# Reading substitutions in a nanobody against a DUF4192 family protein

The target is a DUF4192 family protein from Micromonospora globbae.

Target sequence: MTHNQPARLPVTSISDLLAAVPYLLGFHPADSLVTIGITGHRITVAARTDLPAPATIPDWAPRAARQHLALLRNVDATTAILIGYGPATTVTPVIDAITPPLHAAGITIVDTLHVTDGRYHSATR

Starting nanobody, numbered sequentially: QVQLVESGGGLVQAGGSLRLSCAASGSIAGLDFLGWYRQAPGKQRELVAAIINGRLTLYADSVKGRFTLSRDNAKNTVYLQMNSLKPEDTAVYYCNVKGGRSYWGQGTQVTVSS

Predicted complex (target, then binder):
Amino acid sequence: MTHNQPARLPVTSISDLLAAVPYLLGFHPADSLVTIGITGHRITVAARTDLPAPATIPDWAPRAARQHLALLRNVDATTAILIGYGPATTVTPVIDAITPPLHAAGITIVDTLHVTDGRYHSATR
Amino acid sequence: QVQLVESGGGLVQAGGSLRLSCAASGSIAGLDFLGWYRQAPGKQRELVAAIINGRLTLYADSVKGRFTLSRDNAKNTVYLQMNSLKPEDTAVYYCNVKGGRSYWGQGTQVTVSS
């Protein structure tokens, strides 16, 4: 039975992707890191975690990477999009810290998005 | 190591079309990401269009319906057909491919005059 879920519609834009996240999670993320897993053409929210306090990032990052990786593997995804919800000053160091261990584990991060105040921009370097 | 060469940029009047090409020095078949970014002066780089896992195509909202991303695996080339061009599309366009490592072209200028 079909419900009002944006994930059943084709996702063809970044805005479509971002609009799908709250429906996939069941709530609107805030101050969060979300990992989108991509398997073939199928998109899923593989993981969401709170943004850590800055001082805790070095201890947090390898644990979060293992958690996000395990969830990506549950959906057979080796490609991902990272989405940081929050101010750039809090999001950027979190994404920078989790990216190397995900790469080392074989995850291709195809784009990185920062979402602040309902606007987004690509932060892929 | 993959090298990328963009071509097809130039000056065009608003409403016009351009086709960008990105020729790769190696196989693009099986790569996780094939796409185009653009950067206008004083702005952050933004994703324009991407093919992910060879199966999912995404576009920036500002170009959807006007731009079409495609590829020719036999020629190891990625294309961006840009129709109904607007002055806001003026930028340096960069080809990017990812499949373990990320590789960037040097960029091609697109200038859309009113």

All structures and outcomes here are computed predictions, untested by experiment.

## I to L at position 52, R to I at 55, L to Q at 56, G to T at 100

Problem: Evaluate the effect of these substitutions on predicted affinity.

Solution: It decreases sharply, so the starting design remains the parent. In CDR2, Q56 trades packing against target I38, H41 and I43 for a backbone hydrogen bond to target V11. L52 and I55 keep their predecessors' contacts, while T100 in CDR3 makes no lasting one. Lost hydrophobic packing may matter, but no single substitution can be blamed.

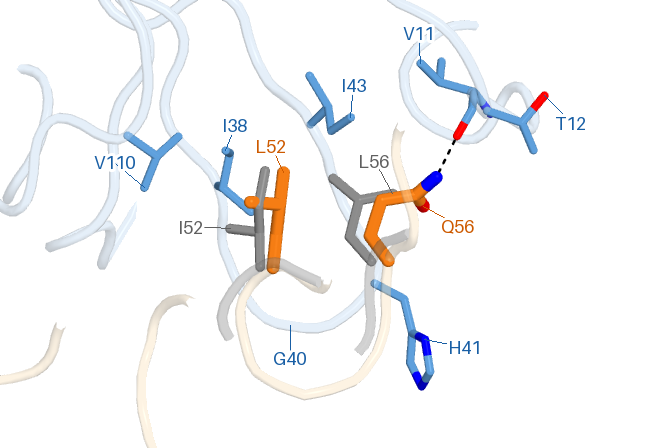
L to Q at position 56 and I to L at 52 (old side chains gray, new orange), with target residues including I38, H41 and V110 in blue. Throughout, dashed lines are the polar contacts of just the one model drawn; the text goes by what most predictions agree on, which may be fewer bonds.

## I to Y at position 52

Problem: Would this strengthen the nanobody's modelled grip?

Solution: No, it weakens it greatly. Y52 keeps target I38 and V110, reaches I81 and hydrogen-bonds to D111. However, binder Y37 loses its bond to target D111, and binder N53 its bond to the target G40 backbone. The bulky ring probably displaces its neighbours.

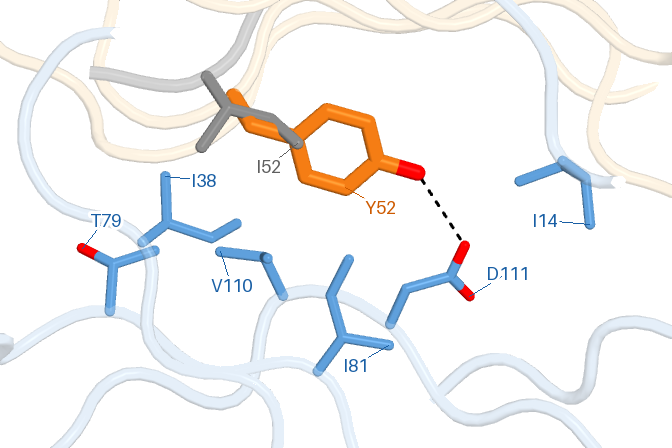
I to Y at position 52, near target I38, I81, V110 and D111.

## L to V at position 58

Problem: Which direction does predicted affinity move?

Solution: Upward, and this mutant becomes the parent. In CDR2, L58 lay against target V11 and T12; V58 meets T12, I14 and L17. Binder L56 gains target P10 and T12, although binder K64 loses its salt bridge to target D16. The shorter side chain may let this strand settle closer.

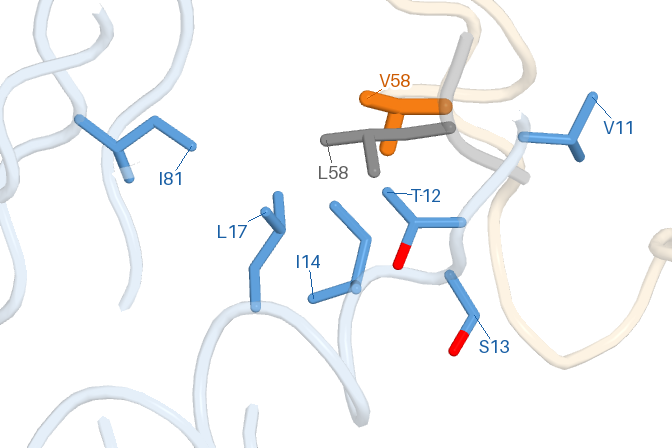
L to V at position 58, near target V11, T12, I14 and L17.

## R to K at position 55

Problem: What is the computed verdict?

Solution: Neutral, so the parent stays. Lysine rests against target G40 and H41 just as arginine does, suggesting that this loop contact does not need arginine's guanidinium group.

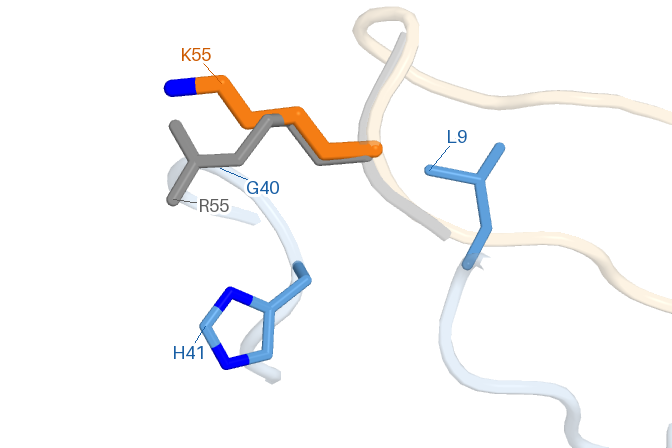
R to K at position 55, near target G40 and H41.

## N to V at position 53

Problem: Should this substitution go into affinity maturation?

Solution: No; it is predicted to undermine binding severely. In CDR2, N53 hydrogen-bonds to target T79 and the backbone of I38 and G40. Valine's side chain cannot make such bonds, a plausible cause, though the mutant yields no reliable bound arrangement to inspect.

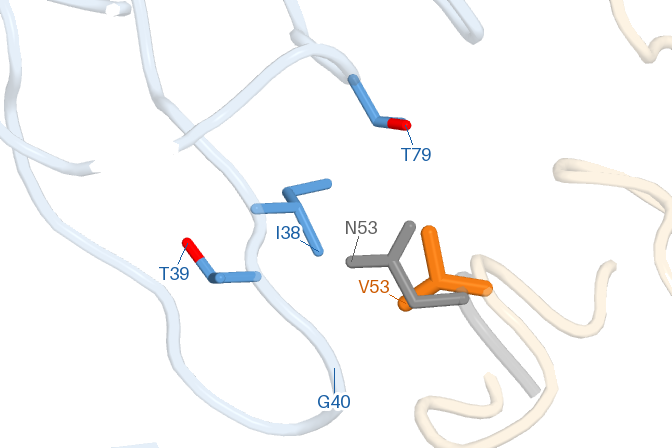
N to V at position 53, near target I38, G40 and T79.

## D to N at position 32

Problem: Evaluate the effect of this substitution on predicted affinity.

Solution: Affinity increases, giving a new parent. In CDR1, D32 touched target T79 and hydrogen-bonded to T108. N32 bonds to T79 and rests on T108, whose bond now comes from the backbone of binder G99. A neutral amide, able to donate and accept hydrogen bonds, may suit these threonines better than a charge.

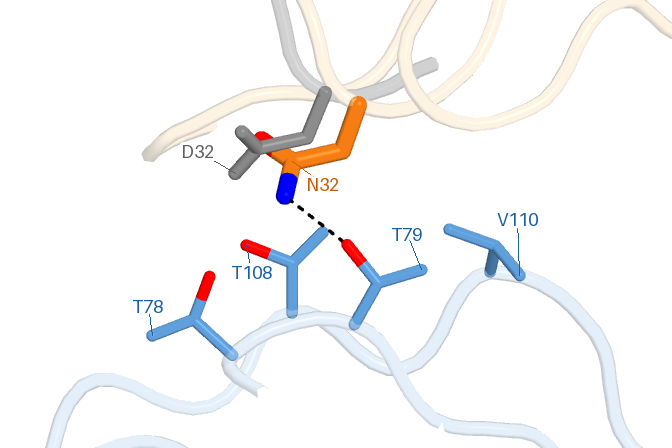
D to N at position 32, near target T78, T79 and T108.

## F to V at position 33, G to S at 54, R to E at 55, T to I at 57

Problem: Would these strengthen the modelled grip?

Solution: Yes, and all four enter the parent. I57 adds packing against target L9 while keeping its backbone bonds to P10 and T12. V33 still meets target V110, S54 only grazes L9, and E55 stays on G40 and H41 without arginine's bond to H41. Elsewhere, binder N32 gains a bond to target T78, and framework R45 pairs backbones with target T124. The credit belongs to the set.

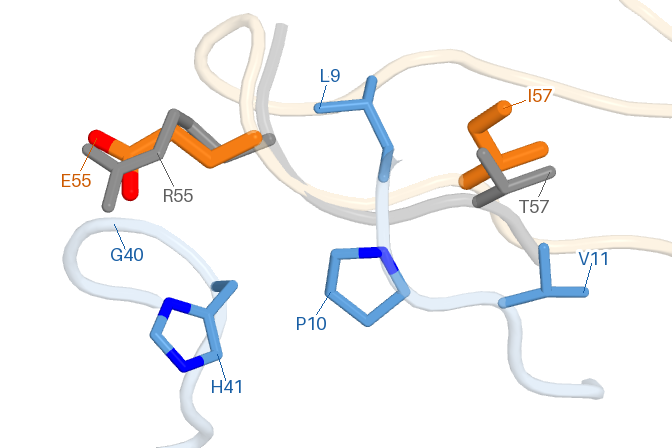
T to I at position 57 and R to E at 55, near target L9, P10, G40 and H41.

## N to S at position 32, A to S at 50, I to L at 51, G to P at 99

Problem: Which direction does predicted affinity move?

Solution: Downward; the parent stays. S32 keeps target T108 but loses the hydrogen bonds to T78 and T79, perhaps because serine is too short. The other three positions only brush the target before and after, yet could affect the nanobody's shape, so the cause is unresolved.

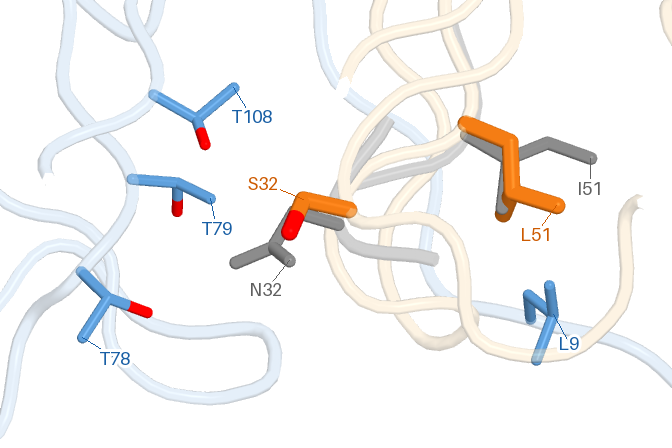
N to S at position 32 and I to L at 51, near target L9, T78, T79 and T108.

## V to W at position 58

Problem: What is the computed verdict?

Solution: Strongly detrimental. Tryptophan reaches target V11, L17 and I81 but leaves I14. Meanwhile binder V33 loses target V110, and binder R45 loses contacts with target T124. The large ring seems to wedge other parts of the interface apart.

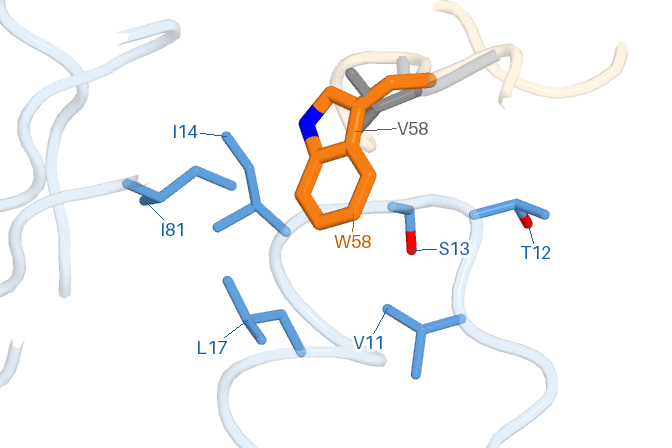
V to W at position 58, near target V11, I14, L17 and I81.

## L to I at position 56

Problem: Should this substitution be carried forward?

Solution: No; it is expected to undermine binding. Isoleucine keeps target P10 and H41 but loses T12. Branching nearer the backbone may keep it from spanning all three.

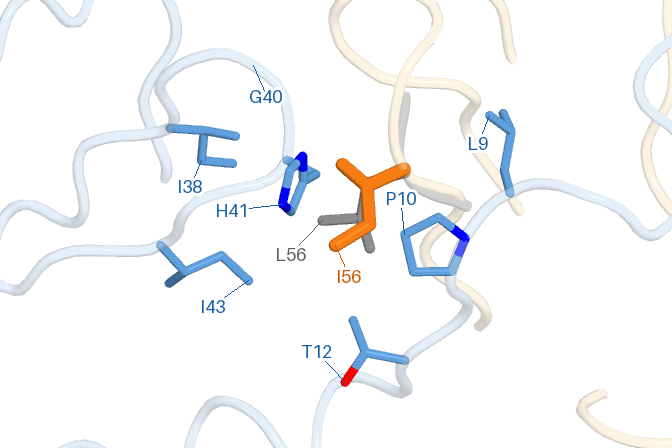
L to I at position 56, near target P10, T12 and H41.

## I to L at position 51, I to V at 52, N to R at 53, E to Q at 55

Problem: Evaluate the effect of these substitutions on predicted affinity.

Solution: Affinity decreases, and the parent stays. R53 gives up asparagine's hydrogen bonds and only skims target T78 and T79. V52 loses target I38, Q55 loses H41, and L51 remains peripheral. Position 53 is a likely contributor, given the valine result, but is not isolated here.

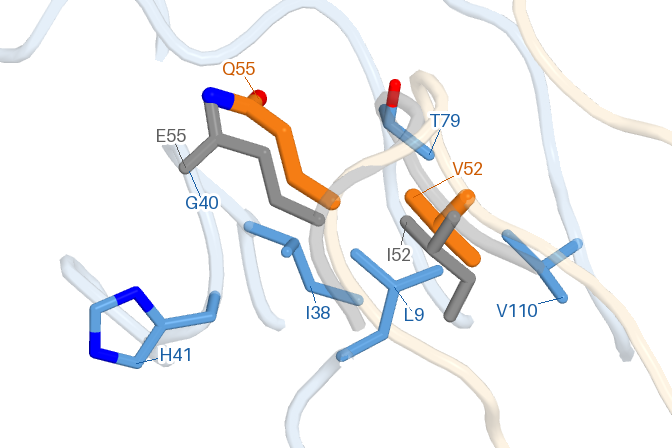
I to V at position 52 and E to Q at 55, near target I38, G40, H41 and T79.

## N to D at position 53

Problem: Would this strengthen the modelled grip?

Solution: No, it weakens it. Aspartate keeps the bonds to target G40 and T79 but loses the one to the I38 backbone. It has asparagine's shape without its hydrogen-bond donor, which this site probably needs.

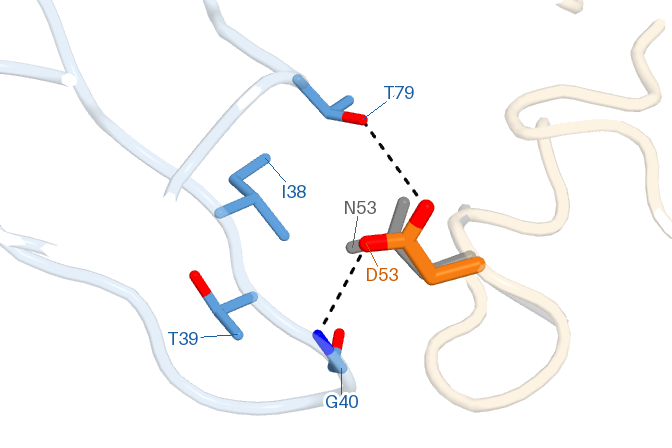
N to D at position 53, near target I38, G40 and T79.

## I to T at position 57

Problem: Which direction does predicted affinity move?

Solution: Nowhere appreciable, so I57 stays. Threonine loses the packing against target L9 but preserves the backbone bonds to P10 and T12. This position apparently works mainly through its backbone, making isoleucine alone an unlikely source of the earlier four-substitution gain.

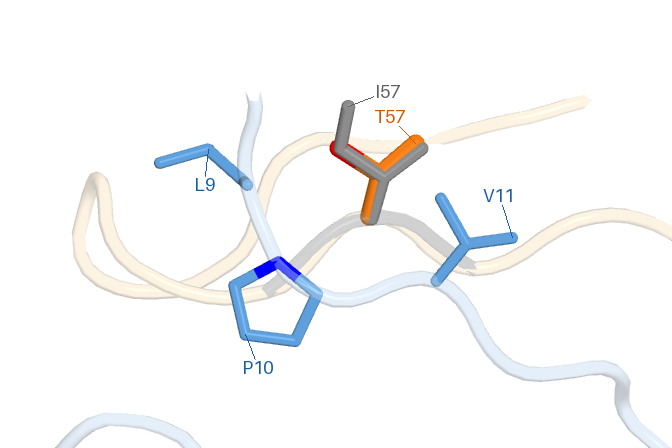
I to T at position 57, near target L9, P10 and V11.

## L to Y at position 31, E to R at 55, V to L at 58, S to A at 102

Problem: What is the computed verdict?

Solution: Neutral; the parent stays. Positions 31 and 102 make no persistent contact either way. R55 keeps target G40 and H41 despite the charge reversal, and L58 keeps T12, S13 and I14. Valine's earlier advantage may therefore depend on context, or be offset here by the accompanying substitutions.

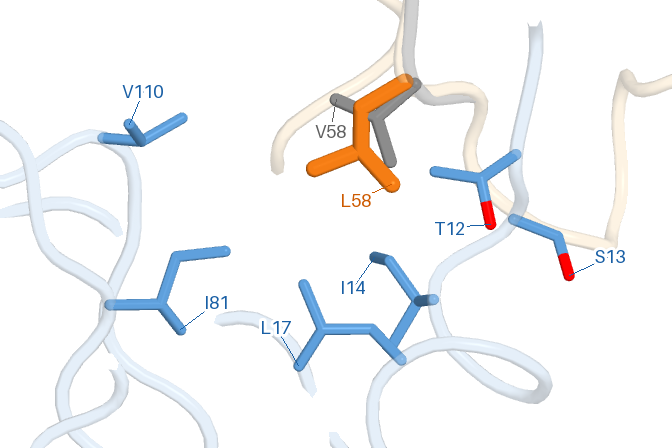
V to L at position 58, near target T12, S13 and I14.

## N to L at position 53

Problem: Should this substitution go into affinity maturation?

Solution: No; predicted binding suffers. Leucine lies against target I38, T39, G40 and T79 but makes none of asparagine's hydrogen bonds. Filling the space apparently cannot replace satisfying its polar groups.

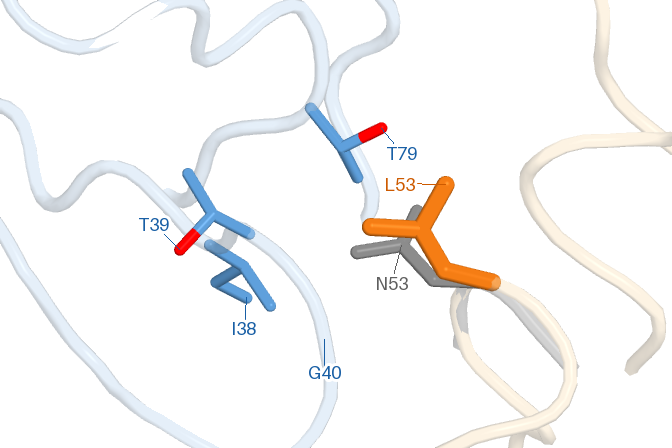
N to L at position 53, near target I38, T39, G40 and T79.

## V to Y at position 33

Problem: Evaluate the effect of this substitution on predicted affinity.

Solution: Affinity decreases. Y33 still meets target V110, but neighbouring binder N32 loses target T78, T79 and T108. Tyrosine may shift CDR1. Ring size alone is an incomplete explanation, since N32 reached T79 and T108 beside the original F33.

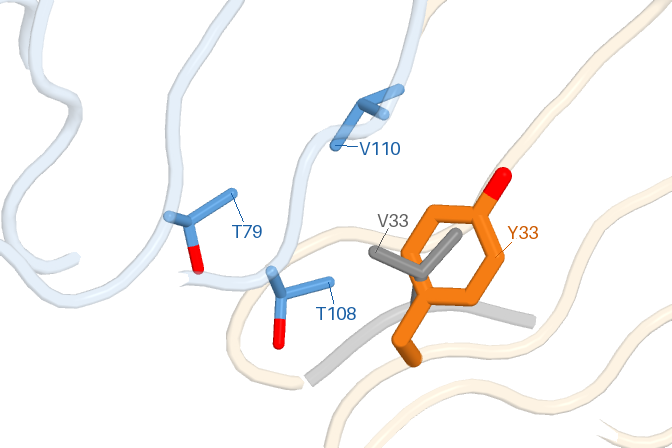
V to Y at position 33, near target T79, T108 and V110.

## L to F at position 56

Problem: Would this strengthen the modelled grip?

Solution: No, binding stays roughly where it was, and L56 remains. Phenylalanine keeps target P10, T12 and H41 and adds I38, while binder N53 loses its bond to the target I38 backbone. Gain and loss may cancel.

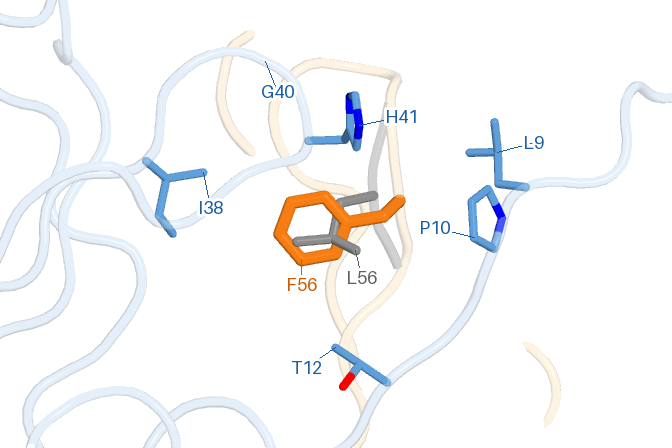
L to F at position 56, near target P10, T12, I38 and H41.

## I to L at position 52

Problem: Which direction does predicted affinity move?

Solution: It stays about level, and the parent is kept. Leucine holds target V110 but loses I38 and T79. A similarly sized aliphatic residue seems sufficient, so this substitution probably does not explain the first mutant's decline by itself.

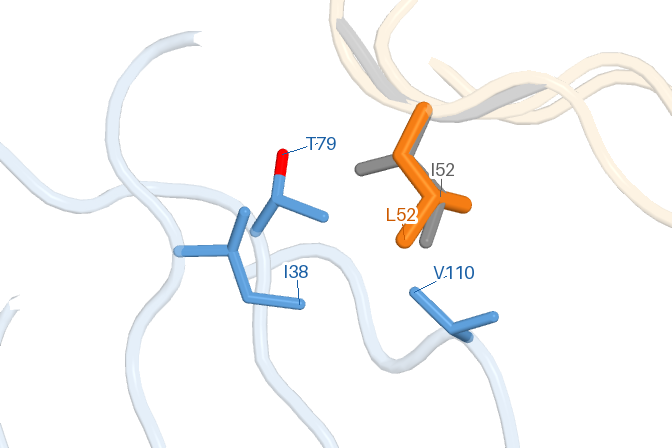
I to L at position 52, near target I38, T79 and V110.

## V to Y at position 33, V to W at 58, Y to H at 59, K to V at 98

Problem: What is the computed verdict?

Solution: Strongly detrimental, with no dependable bound structure. In the parent, Y59 rests on target V11 and pairs backbones with T12 and I14, while K98 lies against target T108 and I109. Y33 and W58 each lowered predicted binding alone, so H59 and V98 cannot be judged separately.

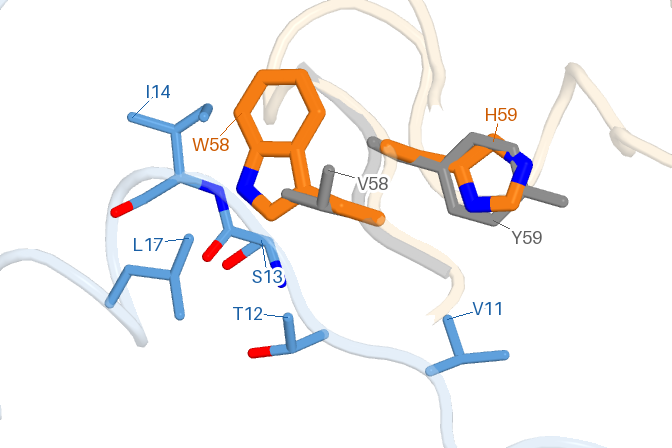
V to W at position 58 and Y to H at 59, laid onto the parent's pose near target V11, T12, I14 and L17.

## What this target wants from a binder

The best design carries N32, V33, S54, E55, I57 and V58. Its modelled interface is confident, and it is predicted to bind far better than the starting nanobody.

Final sequence: QVQLVESGGGLVQAGGSLRLSCAASGSIAGLNVLGWYRQAPGKQRELVAAIINSELIVYADSVKGRFTLSRDNAKNTVYLQMNSLKPEDTAVYYCNVKGGRSYWGQGTQVTVSS

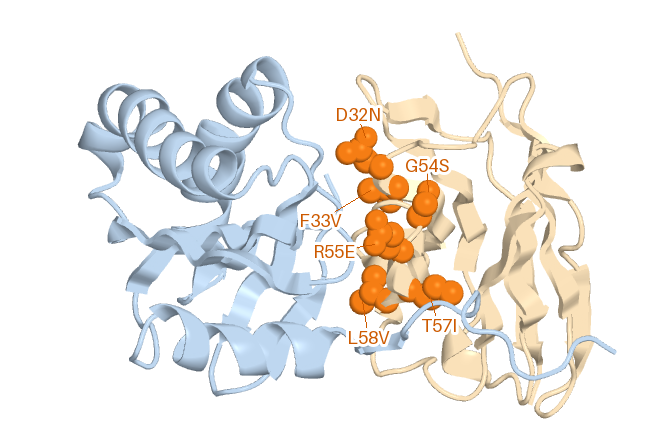
The final complex, with the target pale blue, the binder pale orange and side chains that differ from the start as orange spheres.

The predictions favor an interface centred on CDR2, with binder positions 57 and 59 pairing backbones along target P10 to I14. Framework residues add support: binder R45 and L47 near target S122 and T124, and binder D61 at target S15 and Y120.

They favor asparagine at binder position 53, bonding to target I38, G40 and T79, and at position 32, beside target T78, T79 and T108. Hydrophobic packing is best served by isoleucine or leucine at 52, leucine or phenylalanine at 56, and a compact aliphatic residue, preferably valine, at 58. Position 55 appears tolerant of either charge, and 57 accepts threonine or isoleucine.

The predictions argue against replacing N53, against isoleucine at 56, and against tyrosine at 33 or 52 or tryptophan at 58. Extra contacts from a larger side chain can come at the expense of those the rest of the binder already makes.